# Reading a minibinder interface on an H-type lectin domain-containing protein

The starting design is a helical minibinder of 75 residues, modelled against an H-type lectin domain-containing protein from Verrucomicrobiota.

Target sequence: MLLYESIPMYSSSVPWKVLSSNVSVNVLTEGWNLACPEAGAEEEIRMFSMYVAFDAPFLEVPVVQLGLSGFDIDQRDSARLIVKAESITEYGFQATLTTWAGTRVYAAEFNWIAIGP

Starting design: SREFIDKTFEEFIKRLRAVLRAHKRGDNFGEILAEWDSVLKEVNEFAVLVGAEGEDEVQVLYDALDEIRAALFAN

Modelled complex:
Amino acid sequence: MLLYESIPMYSSSVPWKVLSSNVSVNVLTEGWNLACPEAGAEEEIRMFSMYVAFDAPFLEVPVVQLGLSGFDIDQRDSARLIVKAESITEYGFQATLTTWAGTRVYAAEFNWIAIGP
Amino acid sequence: SREFIDKTFEEFIKRLRAVLRAHKRGDNFGEILAEWDSVLKEVNEFAVLVGAEGEDEVQVLYDALDEIRAALFAN
């Protein structure tokens, strides 16, 4: 039986690469809107998004994982902070930080890692 | 009051962002430093006025002032 296991997928493949960095954002970041909920709108979800560009594009859309590595939330508030990678392409992704229920986020730090060819 | 603290904090942050933008534009350093110093003095007064109730906001303002100072003298 001839299944062609000799077709060498790896002989023509581009090596996979890992790109990573650390991002810090805070009240000085342009457009930062997580520090002060609007009066009378304390229940609303608030989001801050920023674009993260890769130093060099991947050949295919990479896998991206984010890890929150630090934050400054008002000591009187419940800790409510999500960080996600969205709209991932070969060129970069949108990092979105989300809070809700009146939580005041003054700063955040996250690492990201992107893996792909 | 909470409203006063929130509004005053937001106004300080707006001024500090403007200092940072002016620095990035290459505006006059002496004028930038004068505004930075003016904000610092006003934050000192704010800290006394609000006491423990505003201590988180005050600390955020001092941290922001320090970050801008580092940027003003960075290579």
């Amino acid at each position: 039986m001839l299944l062609y296991e000799s077709i060498p997928m790896y002989s023509s493949s581009v090596p996979w690469k890992v790109l990573s960095s650390n991002v810090s954002v805070n009240v000085l970041t342009e457009g930062w809107n997580l520090a002060c909920p609007e009066a009378g709108a304390e229940e609303e979800i608030r989001m801050f998004s920023m674009y993260v560009a890769f130093d060099a594009p991947f050949l295919e859309v990479p896998v991206v994982q984010l890890g929150l590595s630090g934050f400054d939330i008002d000591q009187r508030d419940s800790a409510r902070l999500i960080v996600k990678a969205e709209s991932i392409t070969e060129y970069g992704f949108q990092a979105t930080l989300t809070t809700w229920a009146g939580t005041r986020v003054y700063a955040a730090e996250f690492n990201w890692i992107a893996i792909g060819p | 009051s909470r409203e006063f603290i929130d509004k005053t904090f937001e106004e300080f942050i707006k001024r500090l962002r403007a200092v940072l933008r002016a620095h990035k534009r290459g505006d006059n350093f002496g004028e930038i430093l004068a505004e930075w110093d003016s904000v610092l003095k006003e934050v000192n007064e704010f800290a006394v006025l609000v006491g423990a109730e505003g201590e988180d906001e005050v600390q955020v303002l001092y941290d922001a002032l320090d970050e801008i100072r580092a940027a003003l003298f960075a290579n």

All structures and binding effects here are computed, not measured, and may be mistaken.

Helices 1 and 3 face the target. Binder Ile13, Val60, Ala64 and Ile68 cover the target's loop residues Val27 and Leu28, while binder Phe9 rests on target Cys36 and Tyr106. An acidic stretch of the binder, from Glu53 to Glu57, meets a polar target loop carrying Asp74, Gln75 and Arg76.

Each mutant is built on and compared with the working design, the best one so far.

## 1. V60I

V60I is predicted to be a large regression from the starting design. Binder Val60, on helix 3, sits against target Val27 and Tyr106; with isoleucine, the binder cannot be placed reliably. The site may lack room for even one more carbon, and valine stays.

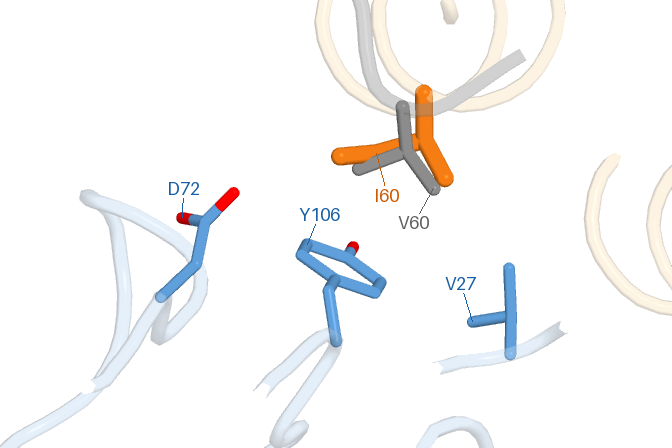
V60I beside target Val27, Asp72 and Tyr106, with the old side chain gray, the new one orange and target residues blue. In every panel, a dashed line is a polar contact in that particular model; the text goes by what most predictions agree on, which may be fewer bonds.

## 2. R17H

Under R17H, predicted affinity falls sharply. Binder Arg17, on helix 1, hydrogen-bonds to the backbone of target Val27 and Trp32 and lies against Leu28. The mutant has no dependable binding position, perhaps because histidine is too short to make those bonds and nothing compensates. Arginine stays.

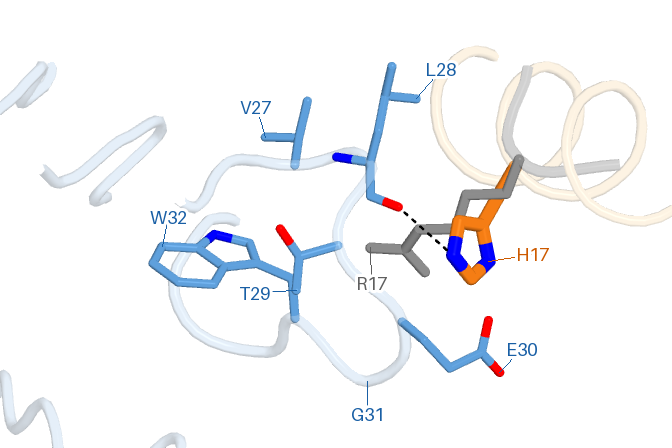
R17H beside the target loop from Val27 to Trp32.

## 3. Y62M

With Y62M in place, the binder is predicted to roughly match the working design. Neither side chain at this helix 3 position holds a target contact. Nearby, binder Asp56 gains a salt bridge to target Arg76 while some hydrogen bonds to that loop disappear, possibly an even trade. Y62M is not kept.

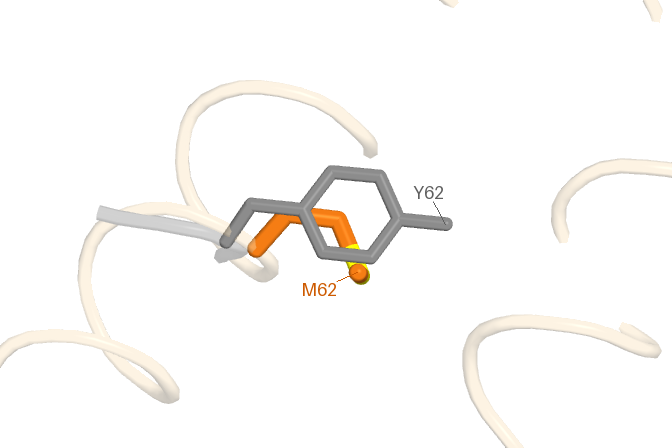
Y62M, with no target residue near enough to draw.

## 4. H23N

H23N brings essentially no change in predicted binding. Neither histidine nor asparagine engages the target from this site on helix 1, which probably explains the tolerance. The working design stands.

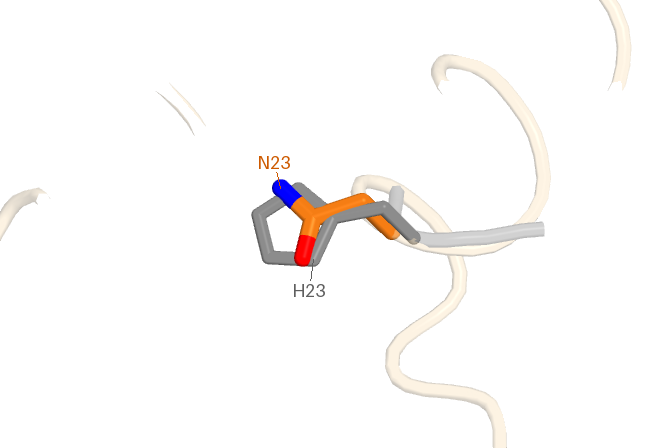
H23N, with no target residue within drawing range.

## 5. A64L

Under A64L, computed affinity drops steeply. Binder Ala64 sets its methyl group against target Leu28, and the leucine mutant finds no convincing fit. The larger side chain likely holds helix 3 away from the loop, and alanine is retained.

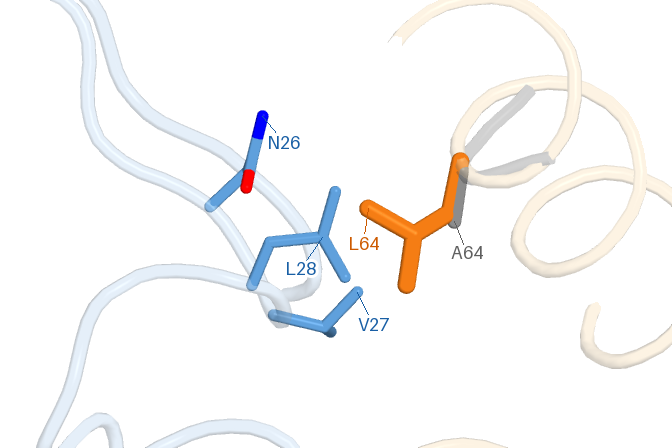
A64L laid onto the working design's pose, beside target Asn26, Val27 and Leu28.

## 6. R17M and E57H

With R17M and E57H in place, the binder is expected to underperform the working design. Methionine cannot supply Arg17's hydrogen bonds to the target backbone. Replacing binder Glu57 removes a negative charge near target Asp74, but also the salt-bridge partner of Arg76. The mutant's placement is uncertain and the two effects cannot be separated; neither mutation is kept.

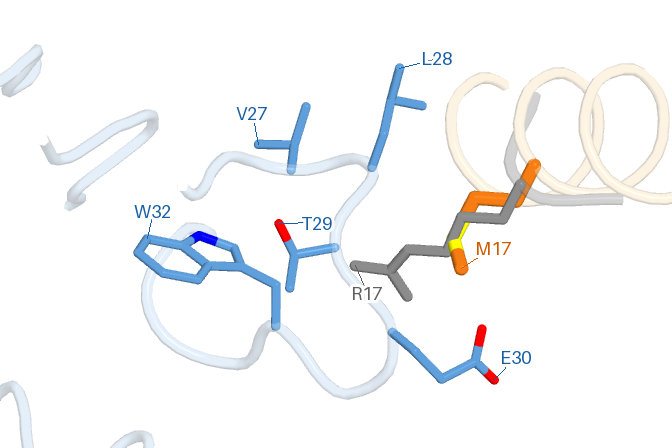
R17M beside target Val27, Leu28, Glu30 and Trp32.

## 7. R17G and E67F

R17G with E67F is a major predicted regression. Glycine removes the arginine side chain altogether. Binder Glu67 touches target Leu28 and hydrogen-bonds to Asn26, a bond phenylalanine cannot make. No trustworthy complex emerges, and either loss could be responsible. The pair is dropped.

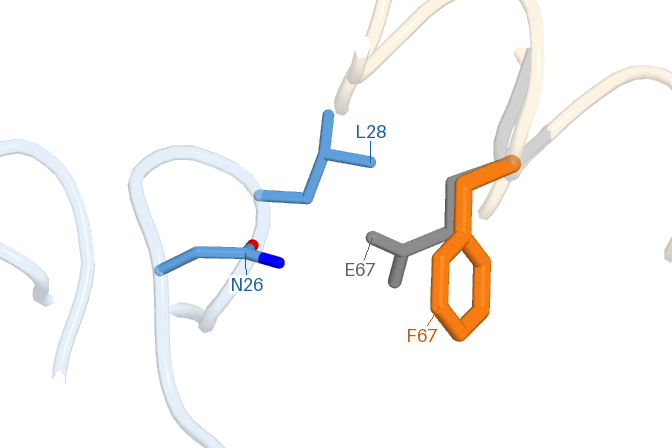
E67F overlaid on the working design's pose, near target Asn26 and Leu28.

## 8. R17F

Under R17F, modelled affinity goes far down. Phenylalanine could in principle cover target Leu28, but its rigid ring offers no hydrogen bonds to the loop backbone. That mismatch may be why the binder has no clear placement. Arg17 remains.

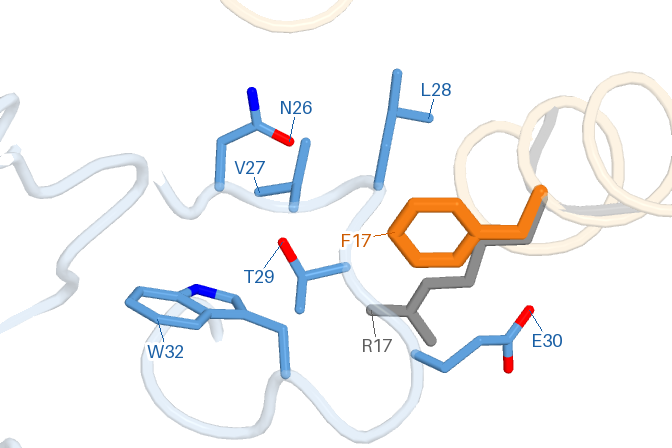
R17F superimposed on the working design's pose, beside target Val27, Leu28 and Trp32.

## 9. E53D and D56G

With E53D and D56G in place, predicted binding about matches the working design. Binder residue 53 still bonds to target Arg76 through its own backbone. Gly56 gives up aspartate's packing against target Asp74 and Gln75 and its hydrogen bonds to Gln75, and binder Glu55 also releases Gln75. Relief from repulsion with Asp74 may offset these losses. Neither mutation carries forward.

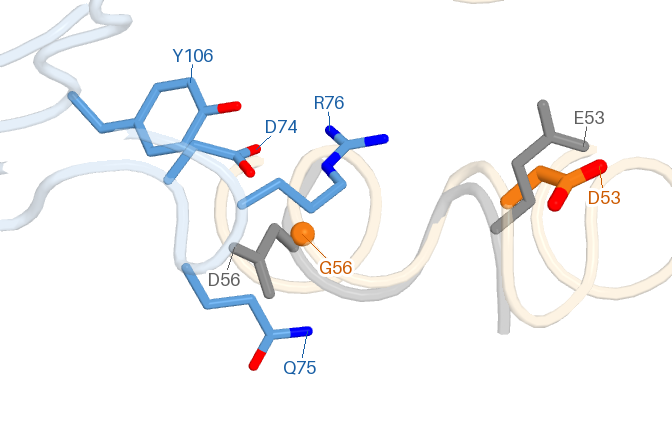
D56G and E53D with target Asp74, Gln75, Arg76 and Tyr106.

## 10. L20F and A64L

L20F with A64L is a severe setback in predicted binding. Binder Leu20 only grazes target Leu28, where Ala64 sits snugly, and enlarging both leaves no credible arrangement. A64L fares similarly alone, so L20F evidently offers no rescue, though its own effect is unknown. Both are discarded.

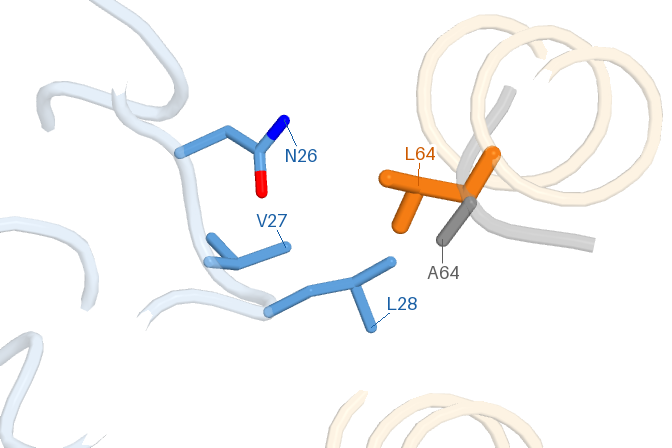
A64L next to target Asn26, Val27 and Leu28.

## 11. R17V and E57W

Under R17V and E57W, predicted affinity holds about steady. Binder Val17 keeps contact with target Leu28 but loses the backbone hydrogen bonds. Trp57 merely brushes target Asp74, Arg76 and Tyr106, shedding both a salt bridge and a repulsion. Arg17 is thus replaceable in this combination, although the contacts do not show what compensates. The working design is unchanged.

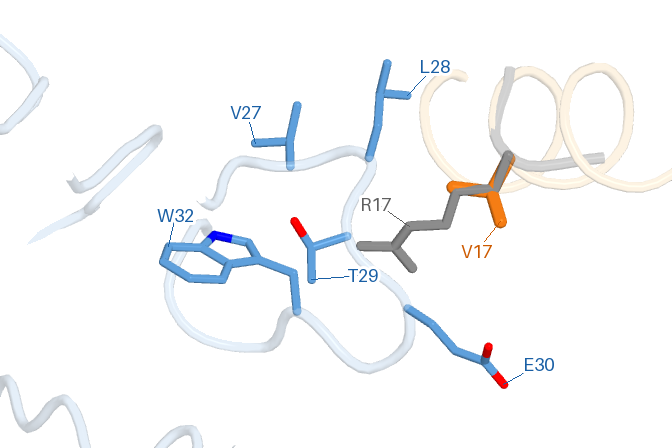
R17V facing target Val27, Leu28, Glu30 and Trp32.

## 12. I68W

With I68W in place, the binder is predicted to fall far short of the working design. Binder Ile68, on helix 3, leans on target Leu28. Tryptophan leaves the complex poorly defined, probably because its indole ring is too bulky here, and is not adopted.

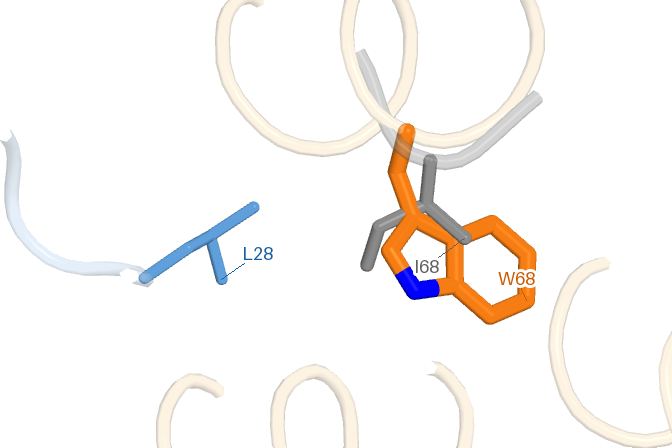
I68W beside target Leu28.

## 13. D56H

D56H is a large predicted improvement on the working design. Binder Asp56 puts a negative charge beside target Asp74. Histidine removes that conflict while preserving the packing against Asp74 and Gln75 and the bond to Gln75's backbone. It loses the bond to Gln75's side chain, but hydrogen-bonds to target Asp72 and lies against Tyr106. A ring that donates hydrogen bonds seems well suited to this acidic, partly aromatic patch. This mutant becomes the working design.

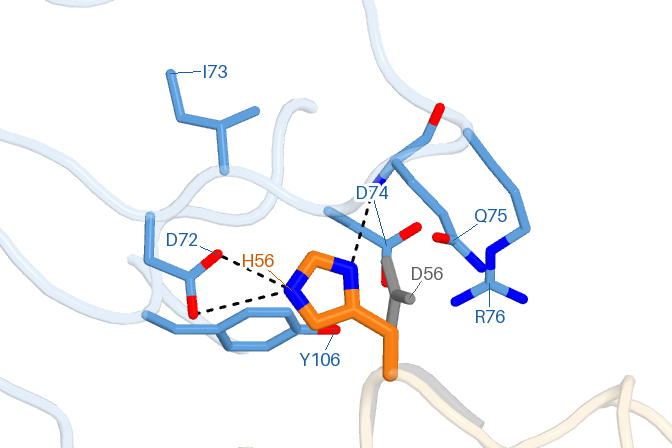
D56H among target Asp72, Asp74, Gln75 and Tyr106.

## 14. H56G

Under H56G, expected affinity goes down sharply. Glycine keeps none of histidine's contacts with target Asp72, Asp74, Gln75 or Tyr106, and binder Glu55 loses its bond to Gln75. Since glycine also avoids the charge conflict, histidine's advantage likely depends on the contacts it makes. His56 stays.

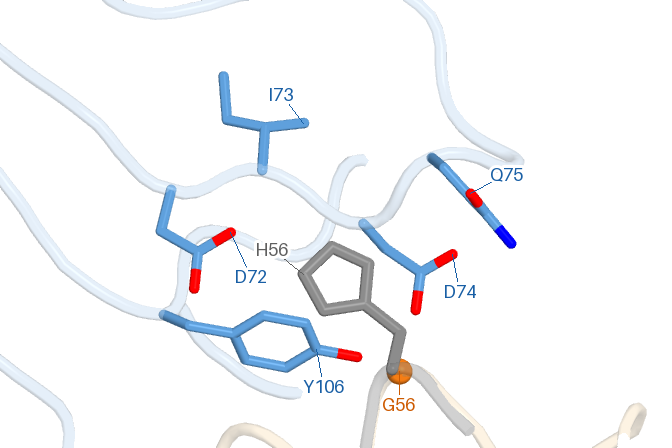
H56G facing target Asp72, Asp74, Gln75 and Tyr106.

## 15. R17L and H56L

With R17L and H56L in place, the binder is computed to underperform the working design by a wide margin. Leucine can reproduce neither Arg17's bonds to the target backbone nor His56's bond to target Asp72. No reliable binding geometry results, and either mutation may contribute. Both are set aside.

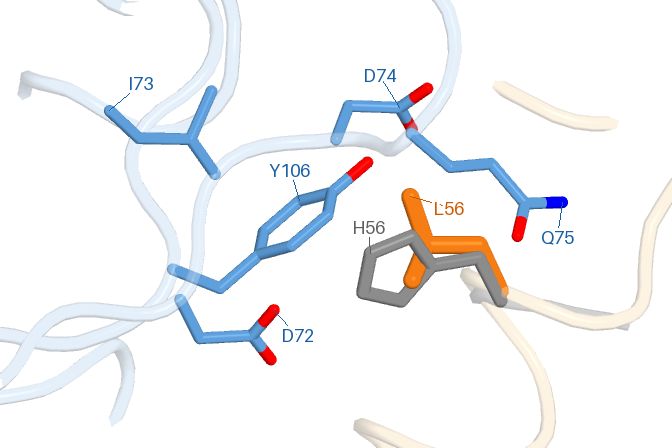
H56L laid onto the working design's pose, near target Asp72, Asp74, Gln75 and Tyr106.

## 16. H56N and E57L

H56N with E57L leaves predicted binding about where it is. Binder Asn56 loses histidine's contacts with target Asp72, Gln75 and Tyr106, but touches and hydrogen-bonds to Asp74. Leu57 exchanges glutamate's mixed charge interactions for packing against target Tyr106. The pair may share histidine's polar and packing roles between them, but it is not carried forward.

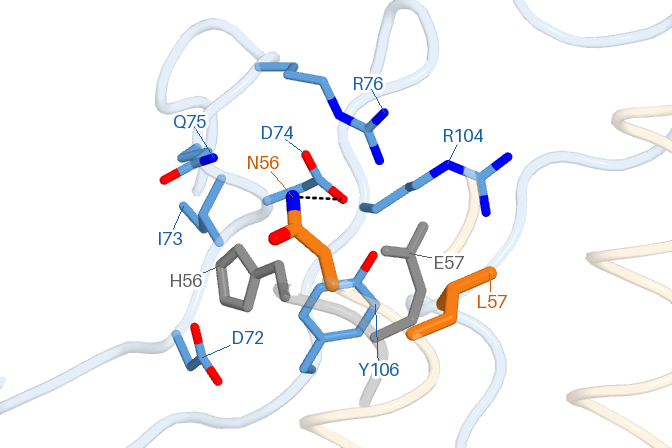
H56N and E57L with target Asp72, Asp74, Arg76 and Tyr106.

## 17. R2Q and I68V

Under R2Q and I68V, modelled affinity stays roughly level. Binder Arg2, on helix 1, sits near the like charges of target Arg76 and Arg104, whereas glutamine hydrogen-bonds to Arg76. The smaller Val68 still reaches target Leu28, now joined by binder Leu20. These favorable-looking contacts do not explain the lack of gain. Neither mutation is kept from this mutant.

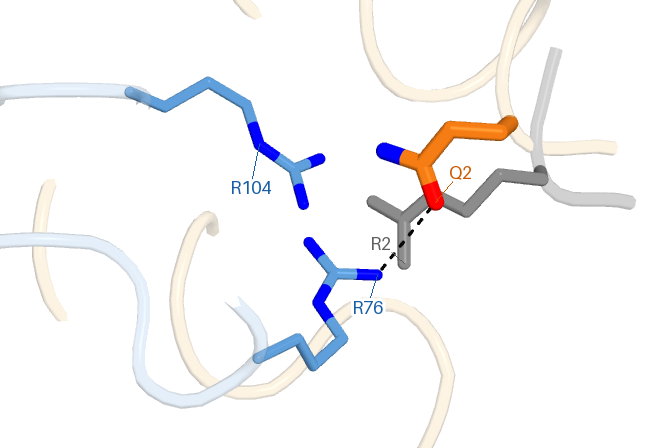
R2Q near target Arg76 and Arg104.

## 18. K41A

With K41A in place, the binder is predicted to outbind the working design. Position 41 lies on helix 2 and has no lasting target contact before or after, so the interface does not explain the gain. Alanine might help by favoring the helix itself. K41A joins D56H in the working design.

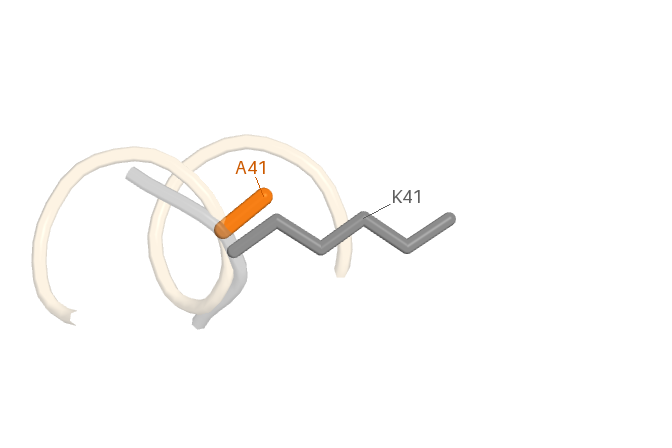
K41A, with no target residue close enough to show.

## 19. E3R and I68V

E3R with I68V is a predicted improvement on the working design. Binder Glu3 has no regular partner on the target, whereas Arg3 rests against target Ala39. Val68 maintains the contact with target Leu28. Meanwhile, binder Arg2 gains a salt bridge to target Asp74 and packing against Arg104, and binder Phe9 reaches target Val27. E3R is a plausible contributor, but neither mutation is tested alone. Both are kept.

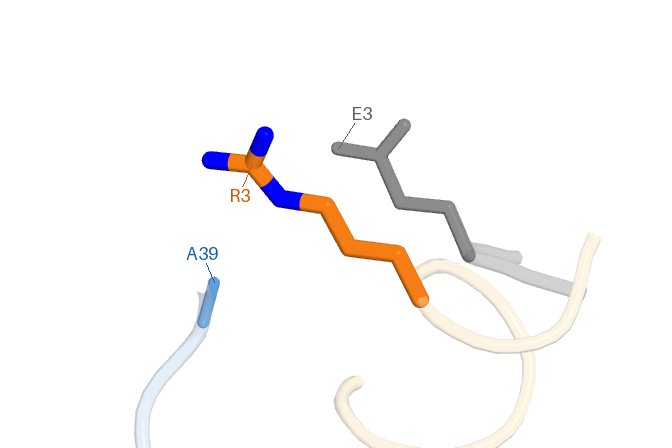
E3R beside target Ala39.

## The final design and what the target favors

The best design overall carries E3R, K41A, D56H and I68V. It is predicted to bind far better than the start, with a confidently modelled interface.

Final design: SRRFIDKTFEEFIKRLRAVLRAHKRGDNFGEILAEWDSVLAEVNEFAVLVGAEGEHEVQVLYDALDEVRAALFAN

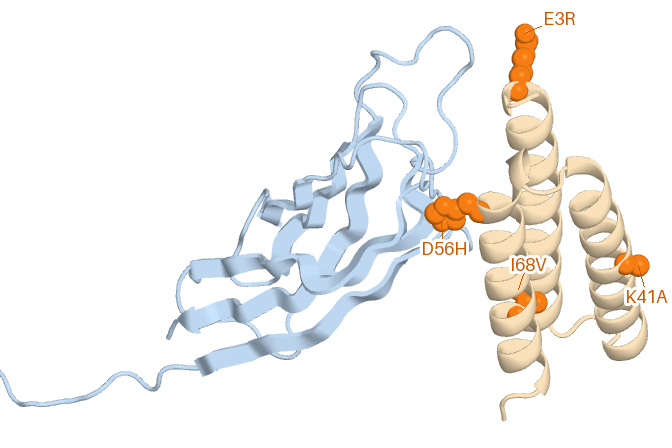
The final complex, with the target pale blue, the binder pale orange and side chains that differ from the start as orange spheres.

The predictions favor a close hydrophobic fit over target Val27, Leu28 and Tyr106, supplied by binder Phe9, Ile13, Leu20, Val60, Ala64 and Val68. Modest side chains suit helix 3: valine at 60, alanine at 64, and valine or isoleucine at 68.

Around this core, binder Arg17 bonds to the target's loop backbone, while Arg21 and Glu67 pair with target Glu30 and Asn26. Arginine is the safest choice at 17, since only valine, accompanied by E57W, matches it in predicted binding.

The clearest predicted gain comes at binder position 56, which favors a hydrogen-bond donor facing target Asp72 or Asp74, together with packing against Tyr106. Histidine provides both, as does asparagine paired with Leu57. The predictions argue against aspartate or glycine at 56, aromatic rings at 17, and added bulk at 60, 64 or 68.